Substitutions in a minibinder against AF_1993

The target is the uncharacterized protein AF_1993 from Archaeoglobus fulgidus.

Target sequence: NYYYEANYDKELVAYDEGVFNDRVHFTSELLGPGTYRIIAGGTGIVEDIEIIDRSGNVVAKHEDTTNLLYGSSNSFVVRVNYAPPNPGEEYEATIEIYRYVEK

Starting binder sequence: SKVRIVIKITADSPEEAMRLLEEILRFALELARKLGIFILYKIKFEDGRQEIEIFVEAEDPEVAREFAKKIEQLAREIADQMGVKVEITIEVE

Here is the predicted structure of the unmutated complex.
């Protein structure tokens, strides 16, 4: 099946990084319908990745994952919540979001 | 009404599993558009298995159930044609 063998391209649609010592979150811009790869990294704890609809409601929450392949038939926002590995400890937090597109 | 559809795919190769997953997703997105409903989906790759979770929220519970039934029927039909194994769970909330 040539459709399956045609590789998707990935477009980077969000990237951020920082150094923190408290709980923080990253919130994306509104993302259009489609399939995305969400990669939360760094040296801190990624507590969850939340999916937020256009109205601001949390419609899905993903715990215990830092590499999520997620999509929707509608627009949504991604929020990633980070915590220090130990109270007050300095840590790095990164977020990469790619959108899959057909070649 | 909320419905959660979990499809776990076991195939001889990752390429076969991905082909089935992409067929299911393409159909699900088209059906969602036709029925005027929202779907959210999560794709997982664990221990050589591929899994797609589809979450449906519709005002009409019959529409949500129709969606889930059609996705299950399609997934089983294509899996049989490809010779891959699927495990399908449907939860209504």
């Amino acid at each position: 099946n040539y459709y399956y063998e045609a590789n998707y391209d990935k477009e980077l649609v969000a990237y951020d990084e920082g150094v923190f010592n408290d709980r923080v979150h990253f919130t994306s811009e509104l993302l259009g319908p489609g399939t995305y790869r969400i990669i939360a990294g760094g040296t801190g704890i990624v507590e969850d990745i939340e999916i937020i609809d256009r109205s601001g409601n949390v419609v899905a929450k993903h715990e215990d994952t830092t590499n999520l392949l997620y999509g929707s038939s509608n627009s949504f926002v991604v929020r990633v919540n980070y915590a220090p590995p130990n109270p007050g400890e300095e840590y790095e937090a990164t977020i990469e979001i790619y959108r899959y597109v057909e070649k | 009404s909320k419905v959660r559809i979990v499809i776990k795919i076991t195939a001889d190769s990752p390429e076969e599993a991905m082909r089935l997953l992409e067929e299911i997703l393409r159909f699900a997105l088209e059906l969602a558009r036709k029925l005027g409903i929202f779907i959210l989906y999560k794709i997982k790759f664990e221990d050589g298995r591929q899994e797609i979770e589809i979450f449906v929220e519709a005002e009409d519970p019959e529409v949500a159930r129709e969606f889930a039934k059609k996705i299950e029927q399609l997934a089983r039909e294509i899996a049989d044609q490809m010779g891959v194994k699927v495990e399908i769970t449907i939860e209504v909330e």

All structures and binding effects here are predicted from computer-built interfaces, not measured.

In round 1, would p.Leu40Tyr make the binder better? Probably not; it looks worse. Binder Leu40, on strand 2, rests against target Val59, Tyr70 and Ser72. With tyrosine there, the binder cannot be placed reliably on the target, perhaps because a rigid ring fits poorly where leucine sat. The starting design remains the incumbent, the best so far.

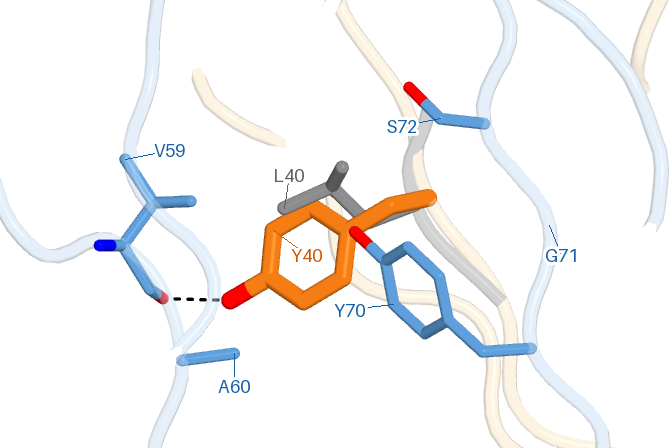
The p.Leu40Tyr site, with the old side chain in gray, the new one in orange and target residues, including Val59, Tyr70 and Ser72, in blue. Only one of the repeated predictions is pictured each time, with dashes for its possible hydrogen bonds; the text follows the consensus of the predictions, so the two can differ.

Judge the p.Leu40Arg variant in round 2: does binding to the target drop? No, it is predicted to climb sharply. Binder Arg40 gives up leucine's contact with target Ser72, but still lies against Val59 and Tyr70 and adds a hydrogen bond to Tyr70. Nearby, binder Lys42 trades its contact with target Tyr70 for a salt bridge to Asp64, and the backbone of binder Ile39 loses a hydrogen bond to target Ser72. Arginine plausibly suits this spot because its flexible stem packs much as leucine does while its tip offers hydrogen bonds. This variant becomes the incumbent.

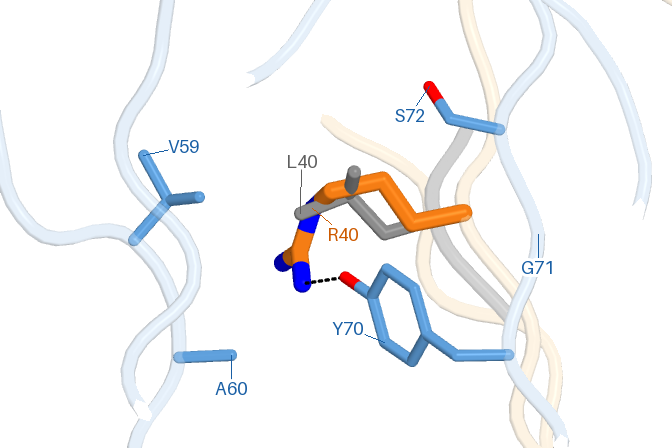
The p.Leu40Arg substitution beside target Val59, Tyr70 and Ser72.

A short answer for round 3, please: what is the expected effect of p.Met18Ile + p.Lys42Gln on binding? The pair is expected to diminish it. On binder helix 1, Met18 touches target Tyr3 and Tyr4, whereas isoleucine reaches only Tyr3. On strand 2, Gln42 keeps a hydrogen bond to target His62 but loses the packing against His62 and Leu68 and the salt bridge to Asp64. Among other shifts, binder Arg40 loses its hydrogen bond to target Tyr70. This round alone cannot divide the blame, and neither substitution is kept.

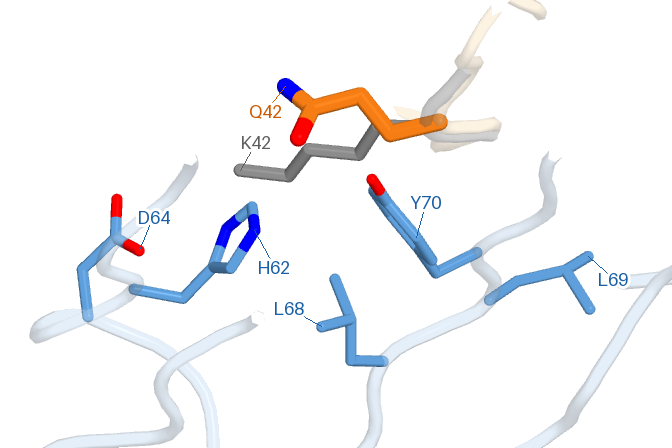
The p.Lys42Gln substitution near target His62, Asp64 and Leu68.

In which direction does p.Ile39Lys shift affinity in round 4? Downward; predicted affinity drops steeply. Binder Ile39, on strand 2, hydrogen-bonds to target Ser73 through its backbone, and the lysine variant has no trustworthy bound model. Lysine could make the same backbone bonds, so the contacts do not explain the loss. One possibility is that the branched, nonpolar isoleucine helps hold the strand in shape. The incumbent stands.

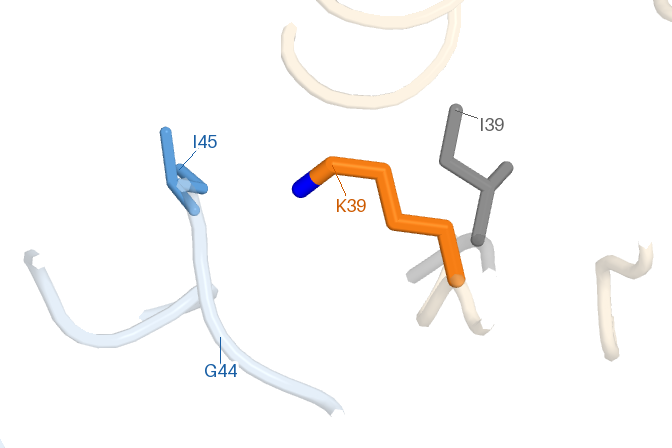
The p.Ile39Lys substitution, with the old binder laid onto the new pose, near target Gly44 and Ile45.

For binding, is the p.Arg40Phe + p.Gln50Met variant of round 5 an upgrade or a downgrade? A large predicted downgrade. In the incumbent, Arg40 engages target Val59 and Tyr70, while binder Gln50, on strand 3, only grazes target Asn1. The variant finds no convincing placement. Phenylalanine cannot supply arginine's hydrogen bond, and the result echoes the aromatic ring of round 1, although the methionine may contribute. Both substitutions are discarded.

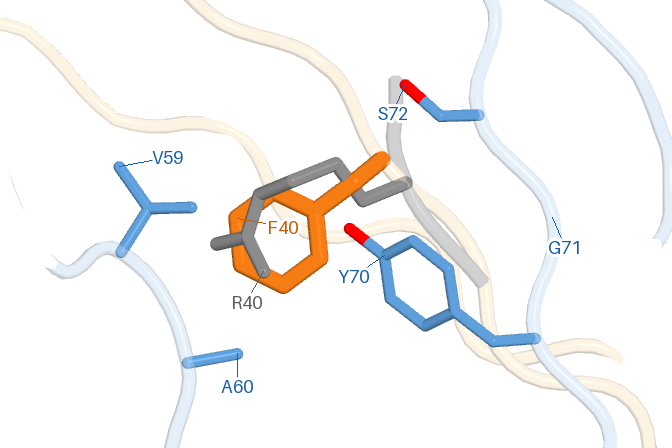
The p.Arg40Phe substitution beside target Val59, Tyr70 and Ser72.

Should we expect p.Ile43Ala + p.Gln50Leu to boost binding in round 6? No, expect a steep decline. Binder Ile43, on strand 2, pairs its backbone with target Leu69 and also packs against it, while binder Gln50 hardly reaches the target. No dependable complex emerges for the variant. Alanine removes most of a nonpolar side chain and favors strands less than isoleucine does, making it the likelier cause, but the effects are not separated. The incumbent is unchanged.

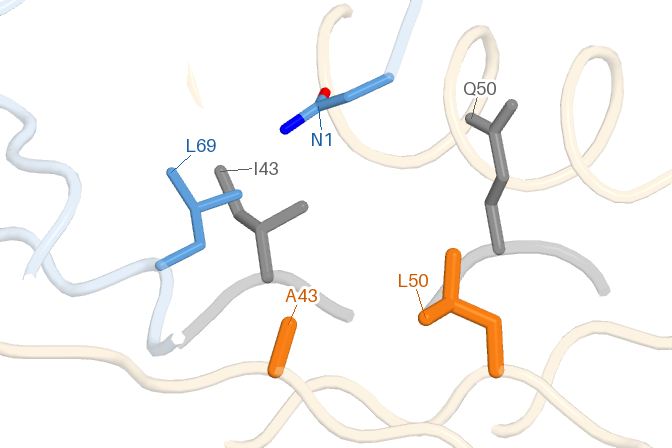
The p.Ile43Ala + p.Gln50Leu substitutions with target Asn1 and Leu69.

Would p.Phe45Ile + p.Gln50Phe make the binder better in round 7? Probably, yes; predicted binding improves. Binder Phe45, on strand 2, touches only target Asn1. Isoleucine keeps that contact, adds a backbone hydrogen bond to Asn1 and reaches Tyr4, while the binder's new Phe50 settles against target Tyr3. Binder Pro14 also meets Tyr3 as Glu15 and Met18 leave it, and binder Ile43 and Met18 pick up target Tyr4 and Tyr8, respectively. Better nonpolar cover for these tyrosines may explain the gain, though neither substitution can claim it alone. Both enter the incumbent.

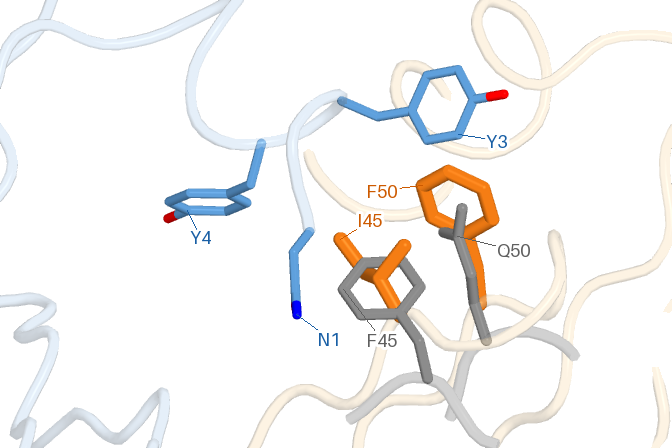
The p.Phe45Ile + p.Gln50Phe substitutions with target Asn1, Tyr3 and Tyr4.

Judge p.Ile43Asp + p.Phe50Gln in round 8: does binding drop? Yes, computed binding drops heavily. In the incumbent, Ile43 lies against target Tyr4 and Leu69, and Phe50 against target Tyr3. Both become polar, and the modelled complex is too uncertain to interpret. A charged aspartate would probably be costly to bury here, and removing the phenylalanine ring may add to the damage. Neither substitution is carried forward.

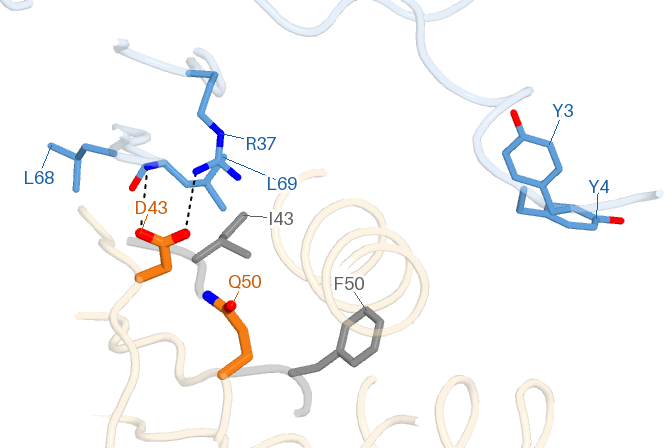
The p.Ile43Asp + p.Phe50Gln substitutions with target Tyr3, Tyr4, Arg37 and Leu69.

Briefly, what is the expected effect of p.Lys42His in round 9? It is expected to have little or none. Like lysine, binder His42 packs against target His62 and Leu68, but it lacks the salt bridge to Asp64. Elsewhere, binder Glu22 gains a hydrogen bond to target Asn7, while binder Met18 and Leu29 lose touch with target Tyr8 and Ser73. The salt bridge seems dispensable when a ring preserves the packing. The incumbent keeps lysine.

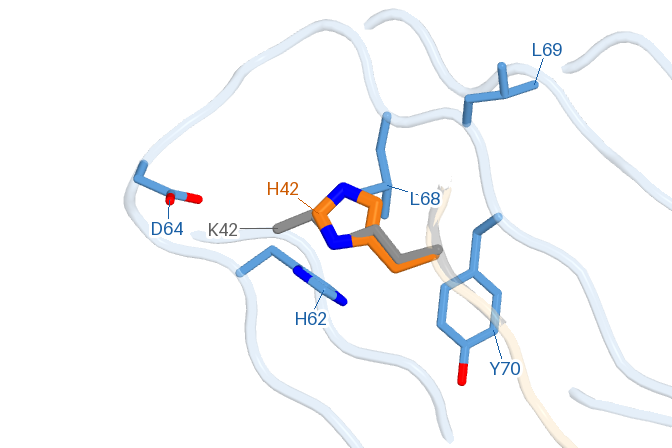
The p.Lys42His substitution near target His62, Asp64 and Leu68.

Which way does p.Lys42Gln, on its own, shift affinity in round 10? Downward; affinity is predicted to fall. Binder Gln42 still touches target Leu68, but loses both the packing against His62 and the salt bridge to Asp64. Histidine gives up the same salt bridge without clear cost, so the His62 contact may be what separates them. The result also suggests that glutamine contributes to the decline in round 3. The incumbent stays.

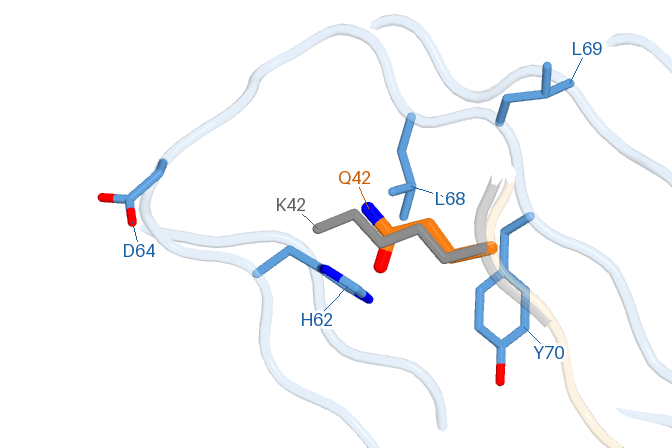
The p.Lys42Gln substitution with target His62, Asp64, Leu68 and Tyr70.

Is the p.Lys42Arg variant of round 11 an upgrade or a downgrade for binding? A predicted upgrade. Binder Arg42 retains the packing against target His62 and Leu68 and the salt bridge to Asp64, and extends to Tyr70. Its broad, flat guanidinium group probably offers more packing surface while preserving the charge. Binder Met18 loses target Tyr8, but it does so in rounds 9 and 10 too, so that cannot explain the differing outcomes. Arg42 joins the incumbent.

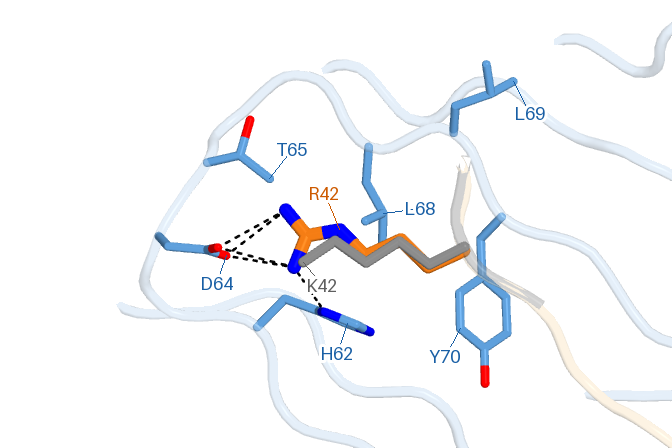
The p.Lys42Arg substitution with target His62, Asp64, Leu68 and Tyr70.

Should we expect p.Met18Val to boost binding in round 12? No, expect essentially no change. On binder helix 1, Met18 now touches only target Tyr4, while valine touches both Tyr3 and Tyr4. Binder Glu15 and Leu21 also gain contacts with these tyrosines, and binder Tyr41 bonds to the backbone of target Gly34, but binder Phe50 slips off Tyr3. The gains and the loss may cancel. The incumbent keeps methionine.

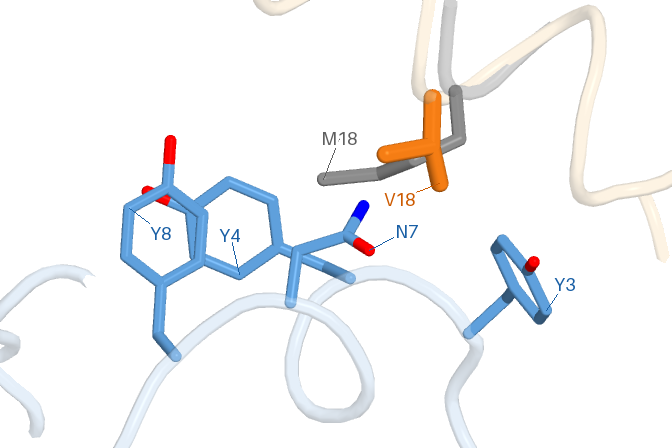
The p.Met18Val substitution with target Tyr3, Tyr4, Asn7 and Tyr8.

Would p.Tyr41Thr make the binder better in round 13? Probably not; it looks far worse. Binder Tyr41, on strand 2, hydrogen-bonds to target Thr35, lies across Thr35, Gly71 and Ser72, and pairs its backbone with Gly71. The threonine variant yields no credible bound arrangement. Although threonine suits strands and has a hydroxyl, it is presumably too short to cover the surface that a glycine leaves open. Tyr41 is retained.

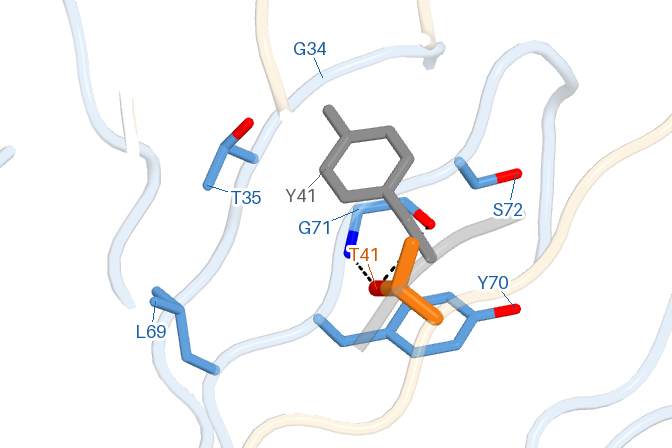
The p.Tyr41Thr substitution with target Gly34, Thr35, Gly71 and Ser72.

Judge the p.Met18Trp variant in round 14: does binding drop? No, predicted binding holds steady. Binder Trp18 adds target Tyr3 to methionine's contact with Tyr4, while binder Ile45 shifts from Tyr4 to Tyr3. Binder Phe38 and Arg40 also pick up target Ser73 and Ser72, respectively. These added contacts bring no clear benefit, perhaps because the bulky ring mostly redistributes the packing. The incumbent is not replaced.

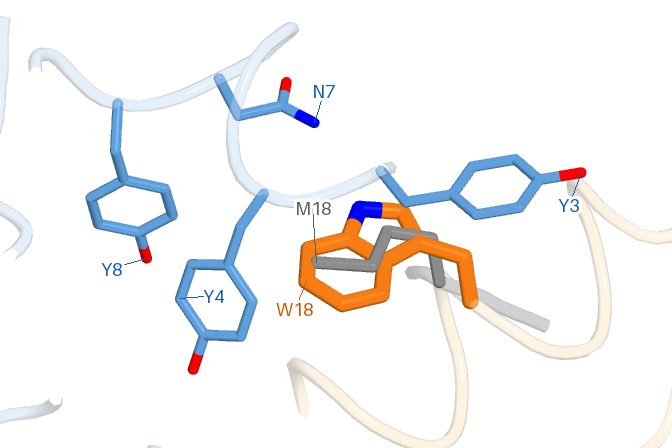
The p.Met18Trp substitution with target Tyr3, Tyr4, Asn7 and Tyr8.

What is the expected effect of p.Met18Phe in round 15? It is expected to enhance binding. Where methionine meets only target Tyr4, binder Phe18 spans Tyr3, Tyr4 and Asn7. Binder Ile45 gains target Tyr3 without giving up Tyr4, and binder Tyr41 adds a hydrogen bond to the backbone of target Gly34. Valine and tryptophan also touch both tyrosines, so the advantage may lie in a shape that reaches Asn7 without displacing its neighbors. This variant becomes the incumbent.

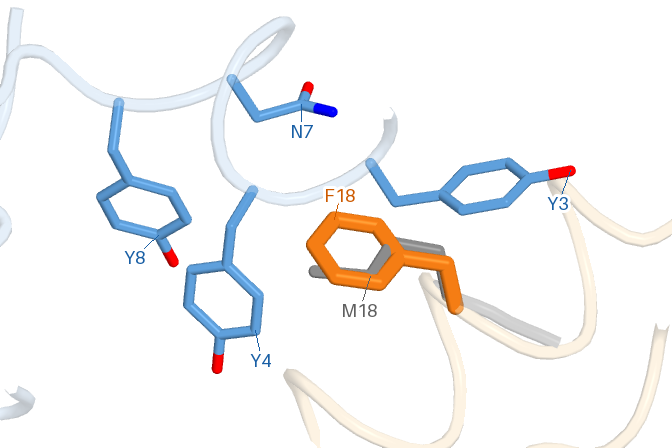
The p.Met18Phe substitution with target Tyr3, Tyr4, Asn7 and Tyr8.

The best design overall carries p.Met18Phe + p.Leu40Arg + p.Lys42Arg + p.Phe45Ile + p.Gln50Phe. It is predicted to bind far better than the start, and its interface is modelled with confidence.

Its sequence: SKVRIVIKITADSPEEAFRLLEEILRFALELARKLGIFIRYRIKIEDGRFEIEIFVEAEDPEVAREFAKKIEQLAREIADQMGVKVEITIEVE

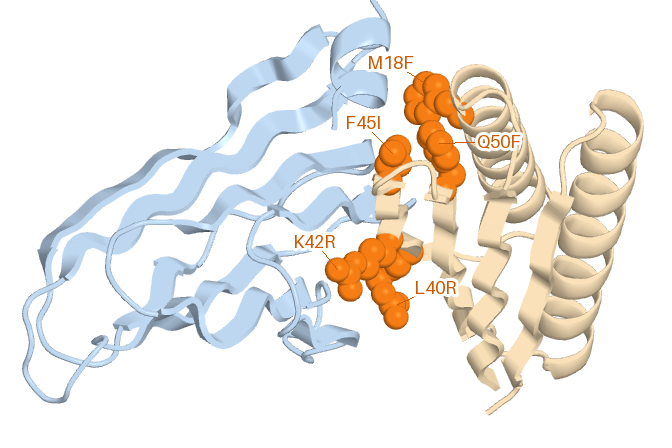
The whole final complex, with the target in pale blue, the binder in pale orange and the side chains that differ from the start as orange spheres.

The predictions favor a binder whose strand 2 pairs with the target backbone, joining binder Ile39, Tyr41 and Ile43 to target Ser73, Gly71 and Leu69. They favor branched, nonpolar side chains at binder positions 39 and 43, and a tyrosine at 41 that reaches target Thr35. Between these, long cationic side chains do best: Arg40 against target Val59 and Tyr70, and Arg42 against target His62 and Leu68, with a salt bridge to Asp64. Binder Lys44 also pairs with that aspartate. Around target Tyr3 and Tyr4, the preferred cover is a nonpolar cluster of binder Phe18, Ile43, Ile45 and Phe50, though the last two are supported only as a pair.

The predictions argue against lysine at binder position 39, threonine at 41, glutamine at 42 and tyrosine at 40. Paired substitutions also cast doubt on phenylalanine at 40 and on small or charged residues at 43. At position 18, they appear to reward fit more than bulk.